# Substitutions in a minibinder against the delta subunit of a bacterial 2-oxoglutarate oxidoreductase

Target sequence: MAFGKIKEITGVVTINKSWCKGCGFCVNYCPTDALAMSSEYNAKGYHPPFVKSPDDCRNCDFCQTICPEFAIYVTRKAEQEENENA

Starting binder sequence: PSLFDAMRPYRRIHRLVRRYLLNPSGSARATLRFFDYDNGRRITATLAALANDPDLRDALRRHVIRAHKRVLRSYGGRFPRLYAMMDAYERQQ

Structure prediction before any mutation:
Amino acid sequence: MAFGKIKEITGVVTINKSWCKGCGFCVNYCPTDALAMSSEYNAKGYHPPFVKSPDDCRNCDFCQTICPEFAIYVTRKAEQEENENA
Amino acid sequence: PSLFDAMRPYRRIHRLVRRYLLNPSGSARATLRFFDYDNGRRITATLAALANDPDLRDALRRHVIRAHKRVLRSYGGRFPRLYAMMDAYERQQ
């Protein structure tokens, strides 16, 4: 029981860069510091975040909840693999 | 309650939008209700309409930011940096 639960708590972060307005909330509130602001510009001229440490994501969805632009979301690794195979 | 728990209604909004982005045909007609502070009225919009209309997303953004600021104020200044960041972001919009 306990060992299997660790795999299910790993999250995969997806970033819709085109919706992002570069507020930095998600980076500031990631508890494992898995995100950073990029130096690139999206089409609107903002710096979106990127996932610097994907293995550190714990599927807490803080970044998703705090994002005012709905530009970042988290899925469980098993859920993400199902979507890719479907 | 923790800040994250206090923001539970906004977790639902973001989880619904995520569900639509992952499976648009399954969630296209589901709706959100929120207040449009620019026009002083309630909006009911489908998830498909929100995804396709930047003005509706702008109104939802303002609703979410104001609701977050209200929650942060209820914690007596425990999160002053986040409140200031949200206030600055709102002023830029």
């Amino acid at each position: 029981m306990a060992f299997g639960k660790i795999k299910e708590i790993t999250g995969v972060v997806t970033i819709n860069k085109s919706w992002c307005k570069g507020c930095g909330f998600c980076v500031n509130y990631c508890p494992t510091d898995a995100l950073a602001m990029s130096s690139e510009y999206n089409a609107k001229g903002y710096h979106p975040p990127f996932v610097k440490s994907p293995d550190d994501c714990r599927n807490c969805d803080f970044c998703q909840t705090i994002c005012p632009e709905f530009a970042i979301y988290v899925t469980r690794k098993a859920e993400q693999e199902e979507n890719e195979n479907a | 309650p923790s800040l994250f728990d206090a923001m539970r209604p906004y977790r639902r909004i973001h989880r619904l939008v995520r569900r639509y982005l992952l499976n648009p045909s399954g969630s296209a007609r589901a709706t959100l209700r929120f207040f449009d502070y620019d026009n002083g009225r309630r909006i009911t919009a489908t998830l498909a309409a929100l995804a396709n209309d930047p003005d509706l997303r702008d109104a939802l953004r303002r609703h979410v930011i104001r609701a977050h600021k209200r929650v942060l104020r209820s914690y007596g200044g425990r999160f002053p940096r986040l409140y200031a960041m949200m206030d600055a972001y709102e002023r830029q919009q």

All structures and binding changes described here are computed predictions, not laboratory measurements.

## Aromatic contacts from helices 1, 3 and 4

Predicted affinity for the V17M/Y89S variant goes down relative to the starting design. Binder Tyr89 lies against target Lys21, Cys23, Phe25 and Pro68 and hydrogen-bonds to Glu69, whereas serine only grazes Cys23 and Phe25. Binder Met17 retains valine's contact with target Phe70 and also reaches Trp19. The lost ring plausibly outweighs this gain, although the substitutions are not tested separately.

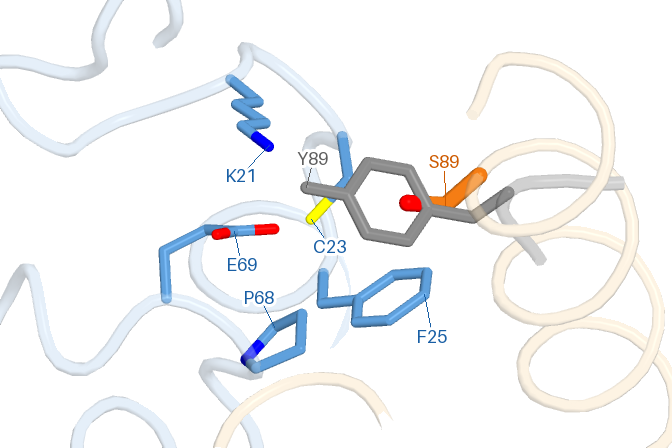
Y89S beside target Lys21, Cys23, Phe25, Pro68 and Glu69, with the old side chain in gray, the new in orange and target residues in blue. Only one of the repeated predictions is pictured each time, with dashes for its possible hydrogen bonds; the description keeps to bonds found in a majority of the models.

Our model estimates that F4S/H68E diminishes binding. In helix 1, binder Phe4 rests on target Phe62, and serine finds no lasting partner. In helix 3, binder His68 lies against target Ile66, while glutamate merely brushes Thr65 and Ile66. Either substitution may leave this largely nonpolar patch less well covered.

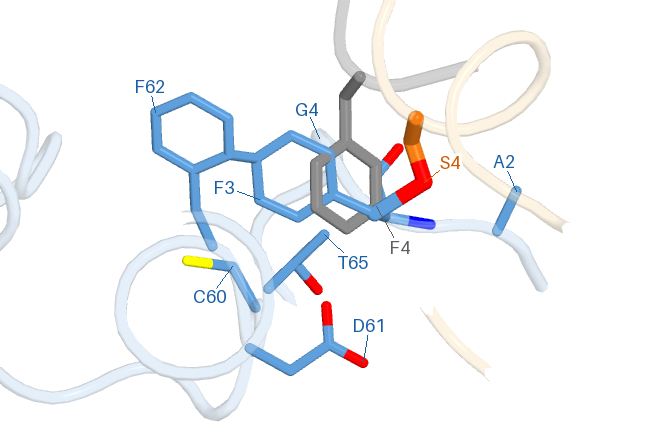
F4S with nearby target residues, including Cys60, Asp61, Phe62 and Thr65.

## Around target Trp19, Glu69 and Tyr29

Introduced into this binder, A51E/R57D is a large setback for predicted binding. Binder Arg57 normally lies against target Trp19, which binder Ala51 also lightly touches. The variant cannot be placed reliably on the target, so its contacts are unknown. Two carboxylates may be poor neighbors for an indole ring, which generally prefers nonpolar or cationic partners.

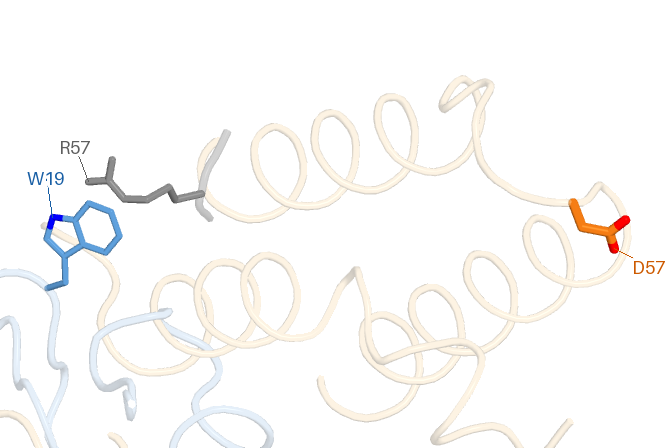
R57D near target Trp19, with the variant superposed on the earlier design's pose.

Carrying R61Q, the binder forms a weaker modelled interaction than the incumbent, which is still the starting design. Binder Arg61 in helix 3 makes a salt bridge with target Glu69, despite the positive charge of target Lys21 nearby. Glutamine keeps the contact with target Pro68 but offers Glu69 only a hydrogen bond. The ion pair appears to be worth more than relief from the repulsion.

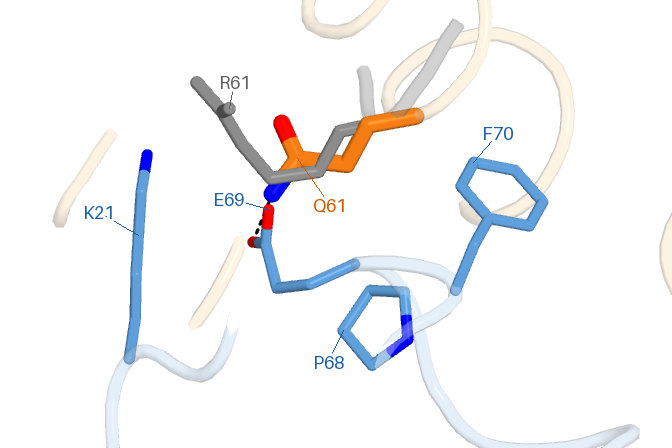
R61Q among target Lys21, Pro68, Glu69 and Phe70.

With F79L, the binder is predicted to rank below the incumbent. Binder Phe79 lies in a loop and makes no persistent target contact, whereas leucine reaches target Tyr29. This added contact does not explain the decline.

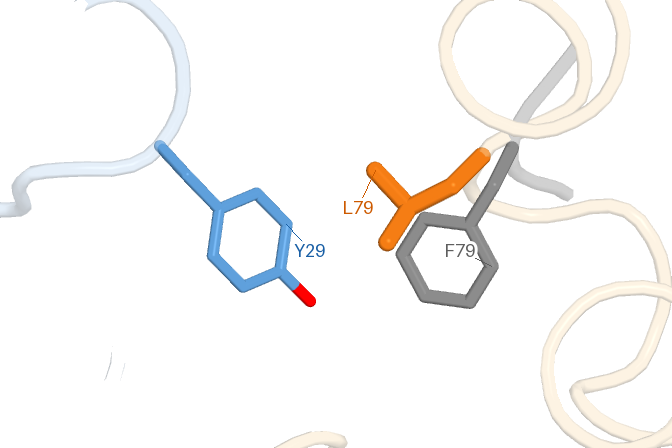
F79L beside target Tyr29.

With A51G in place, the binder is expected to hold the target more tightly, and this variant becomes the incumbent. Removing the methyl group in helix 2 ends a marginal contact with target Trp19. Elsewhere, binder Val64 gains contacts with target Pro68 and Phe70, while binder Arg61 leaves Pro68. Glycine usually destabilizes helices, so the benefit may be indirect, perhaps through an adjustment of helix 3.

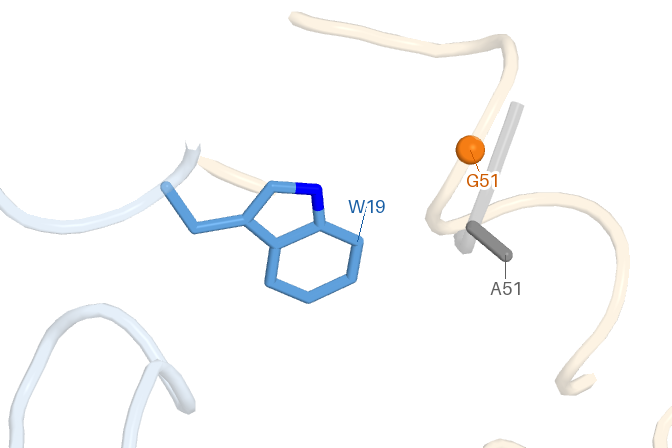
A51G beside target Trp19.

## The target backbone from Gln64 to Cys67

Predicted affinity for the H14K variant falls sharply. Binder His14 in helix 1 hydrogen-bonds to the backbone of target Gln64, Thr65 and Cys67 and nestles against Gln64, Thr65 and Phe70. Lysine makes the same contacts, which leaves the loss unexplained. A flexible, charged side chain may be costlier to enclose here than a compact ring.

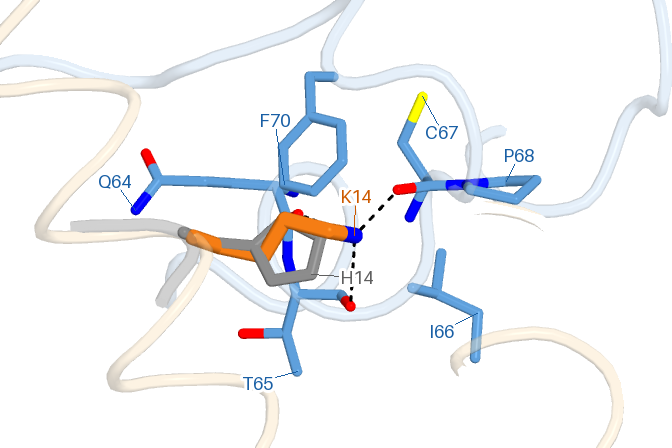
H14K with target Gln64 through Pro68 and Phe70.

Our model estimates that G51A/H68Y weakens binding. The restored binder Ala51 meets target Trp19, and binder Tyr68, like histidine, hydrogen-bonds to the backbone of target Thr65 and contacts Ile66. However, binder Val64, Met85 and Tyr89 lose contact with target Pro68, Asn28 and Lys21, respectively. Undoing the favorable glycine could contribute, as could the larger ring.

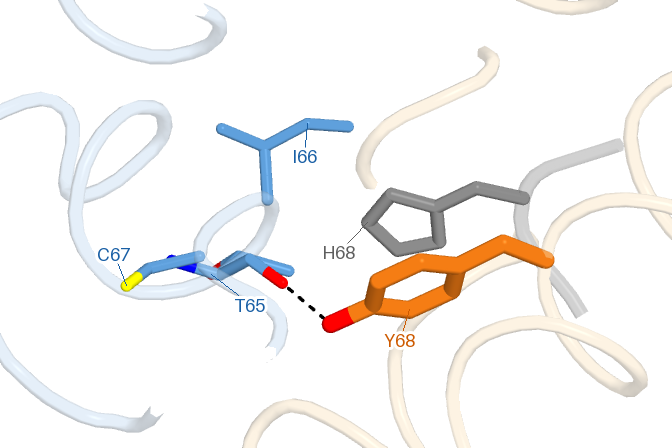
H68Y with target Thr65, Ile66 and Cys67.

Introduced alone, H68Y is a severe setback for predicted binding. No dependable bound arrangement emerges, so it is unclear whether tyrosine preserves histidine's contacts with target Thr65 and Ile66. The preceding variant differs only in having alanine at binder position 51, which suggests that tolerance of this tyrosine depends on the rest of the binder.

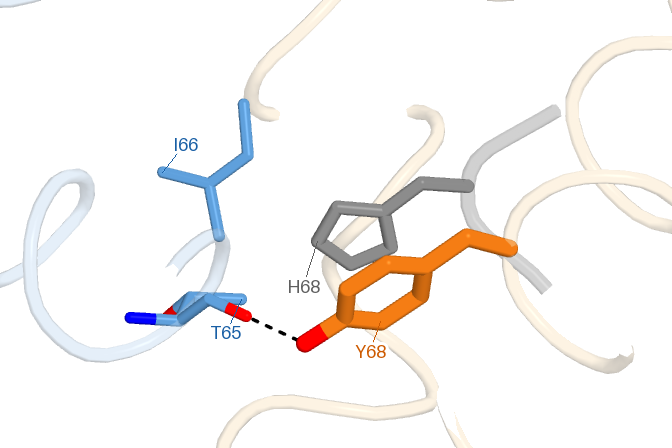
H68Y with target Thr65 and Ile66.

## Outlying positions and the edge of helix 1

Carrying R42W/A59L, the binder forms a weaker computed interaction than the incumbent. Neither binder position, 42 in a strand or 59 in helix 3, engages the target steadily before or after substitution. Binder Arg61 regains target Pro68 as binder Val64 loses it, so the new hydrophobic side chains may act through the binder's own fold.

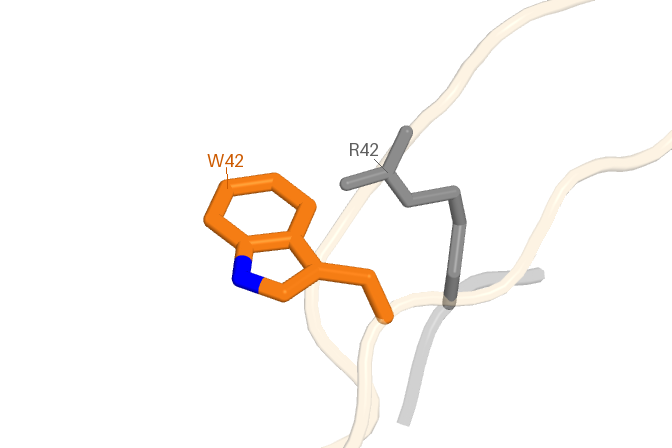
R42W, with no target residue near enough to be drawn.

With Y10F/G51A, the binder is predicted to rank above the incumbent, and both substitutions are carried forward. Binder Ala51 rests on target Trp19, while binder Phe10, like tyrosine, only skims target Thr65. Because position 51 has reverted, Y10F alone separates this variant from the starting design and accounts for its advantage over that sequence. Losing the hydroxyl may help seat helix 1, although the direct contacts give no explanation.

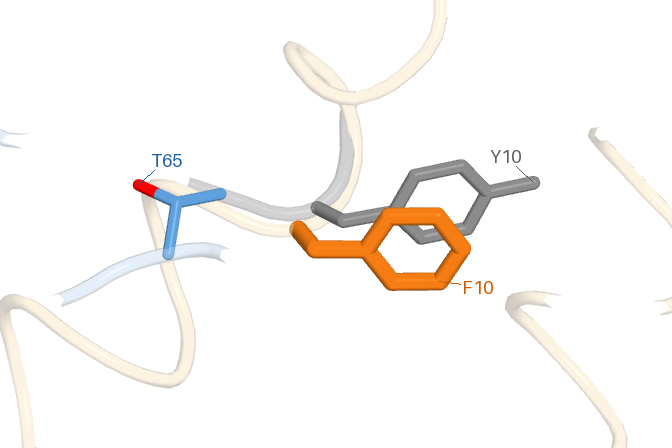
Y10F beside target Thr65.

## Around target Phe70

Once I13L/H14W is introduced, the binder is expected to hold the target far more loosely. Binder residue 13 leaves target Phe70 and only grazes Tyr29. Binder Trp14 lies against target Phe62 and Thr65, without histidine's hydrogen bonds to the Gln64 and Cys67 backbone. The whole binder shifts, possibly because the indole is too bulky for the histidine site, though the leucine may also contribute.

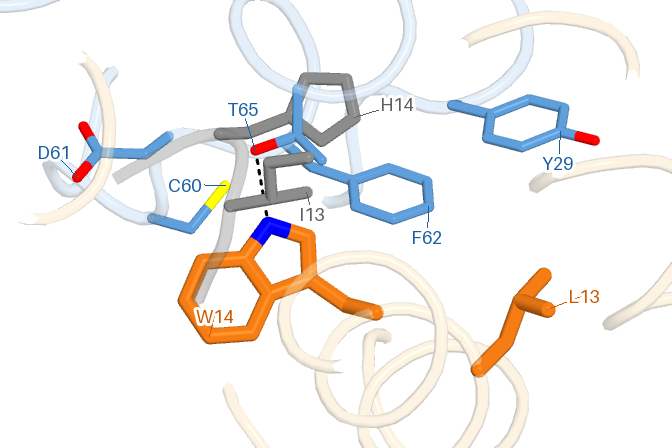
I13L/H14W with target Tyr29, Cys60, Asp61, Phe62 and Thr65, the old binder being superposed on the new pose.

Predicted affinity for the R57Q/L60M variant drops steeply. Binder Met60 preserves leucine's contact with target Phe70, but binder Gln57 no longer reaches target Trp19. Together with A51E/R57D, this suggests that arginine's long, cationic side chain suits the indole, although neither variant isolates position 57.

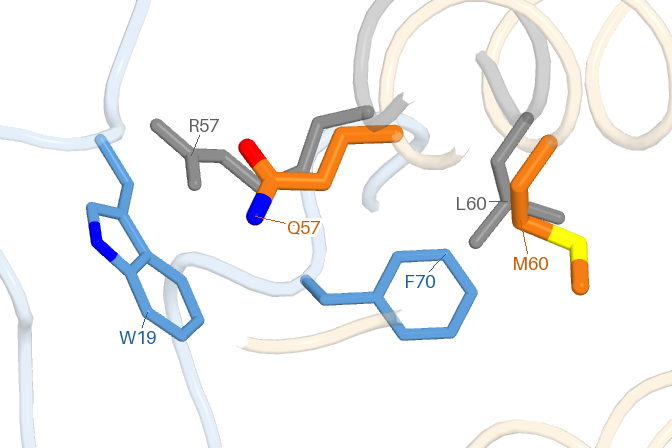
R57Q/L60M with target Trp19 and Phe70.

## The face formed by target Tyr29, Phe62 and Ile66

Our model estimates that F4M/H68Y boosts binding, making this variant the incumbent. Binder Met4 retains phenylalanine's contacts with target Cys60 and Phe62. Binder His68 here only hydrogen-bonds to the backbone of target Thr65; tyrosine keeps that bond, adds another to the Cys67 backbone and lies across Ile66 and Pro68. These contacts offer a plausible explanation, but given the earlier H68Y results, any benefit probably depends on binder Met4, Phe10 or both.

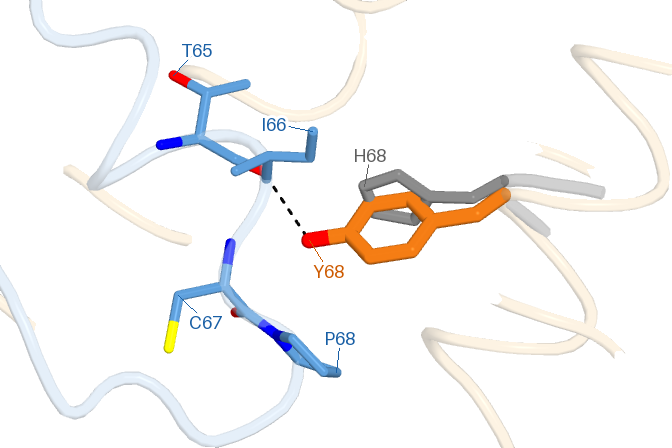
H68Y with target Thr65, Ile66, Cys67 and Pro68.

Introduced into this binder, F10Y is a major setback for predicted binding. Either ring makes only glancing contact with target Thr65. With the hydroxyl restored, however, binder Leu3, Met4 and Tyr68 lose contact with target Tyr29, Cys60 and Pro68, respectively. This single substitution supports the preference for phenylalanine and suggests that it helps position other interface residues.

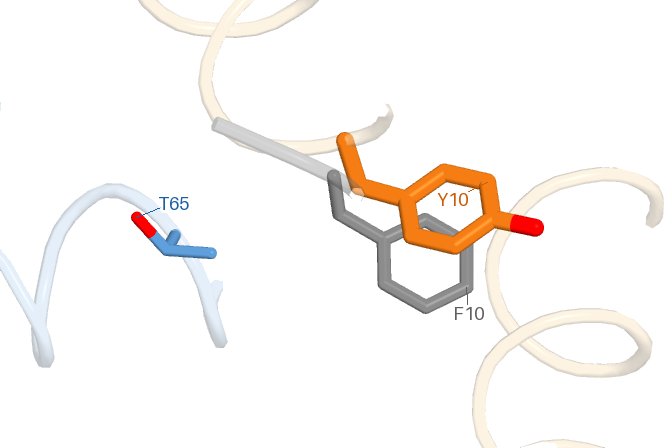
F10Y beside target Thr65.

Carrying L3R/R81E, the binder forms a much weaker modelled interaction than the incumbent. Binder Leu3 lies against target Tyr29 and Phe62, whereas arginine, in a shifted complex, contacts target Asp33 and hydrogen-bonds to the Cys30 backbone. In helix 4, binder Glu81 loses arginine's hydrogen bond to target Asn28. The new polar contacts apparently fail to compensate for those lost.

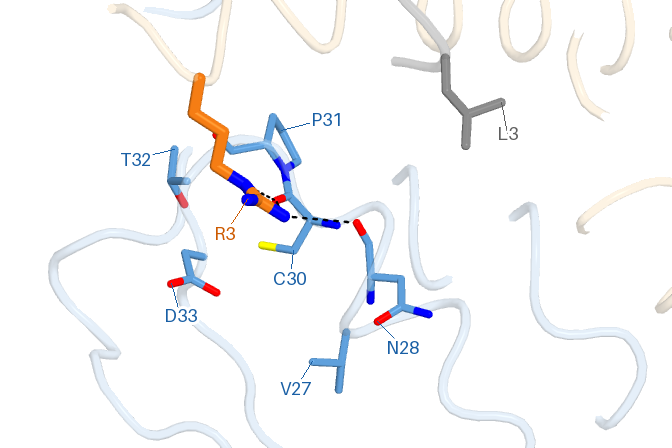
L3R near target Asn28, Cys30, Pro31 and Asp33, with the old binder superposed on the new pose.

## Contacts with target Pro68, Asn28 and Tyr73

With V64L/R81M, the binder is predicted to rank alongside the incumbent, which is retained. Binder Leu64 keeps valine's contact with target Phe70 and extends to Pro68. Binder Met81 gives up the hydrogen bond to target Asn28 and only brushes Tyr29. The gain and loss may cancel, or both may be minor.

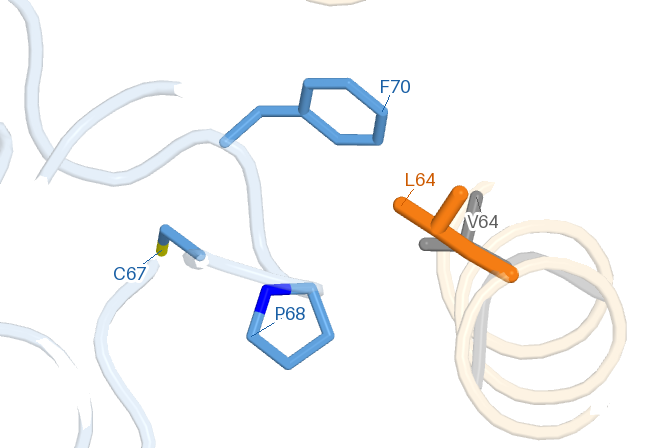
V64L with target Cys67, Pro68 and Phe70.

Once M7L/L22N is introduced, the binder is expected to hold the target more loosely. Binder Leu7 contacts target Phe62 and Ile66, as methionine does. Farther along helix 1, binder Asn22 stays against target Tyr73 and hydrogen-bonds to it, but loses leucine's contact with Thr75. Nonpolar coverage of this strand may matter more than the new bond, although a poorer fit at position 7 cannot be excluded.

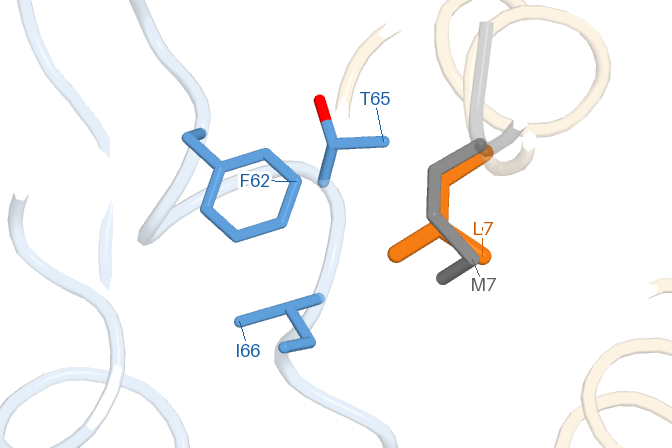
M7L with target Phe62, Thr65 and Ile66.

## The complete interface

The best design overall carries F4M/Y10F/H68Y. It is predicted to bind far better than the starting design, and its interface is modelled with confidence.

Final binder sequence: PSLMDAMRPFRRIHRLVRRYLLNPSGSARATLRFFDYDNGRRITATLAALANDPDLRDALRRHVIRAYKRVLRSYGGRFPRLYAMMDAYERQQ

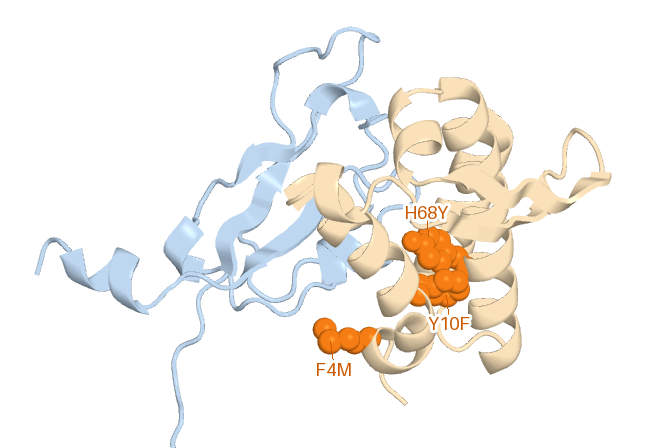
The final complex, with the target in pale blue, the binder in pale orange and side chains that differ from the start as orange spheres.

The predictions favor broad nonpolar coverage of this target. Binder Leu3, Met4 and Met7 gather around target Phe62, and binder Ile13, Val17, Leu60 and Val64 surround target Phe70. Binder Leu21 and Leu22 cover target Tyr73, while binder Leu82, Met85, Met86 and Tyr89 span the surface bearing target Phe25 and Tyr29.

Among the polar contacts, they favor a compact histidine at binder position 14 against the target backbone, an arginine at 61 paired with target Glu69, and probably an arginine at 57 against target Trp19. Binder Arg11 and Arg15 pair with target Asp61, and binder Asp58 with target Lys21, though these positions are untested. Phenylalanine is preferred to tyrosine at binder position 10 despite scarcely meeting the target. Tyrosine at binder position 68 combines backbone hydrogen bonds with nonpolar contact, but is favored only in the company of Met4 and Phe10.

The predictions disfavor lysine at binder position 14 and glutamine at 61. With less certainty, because the evidence comes from paired substitutions, they also disfavor tryptophan at 14, acidic residues facing target Trp19, charged residues at binder positions 3 and 68, and small polar side chains at binder positions 4, 22 and 89.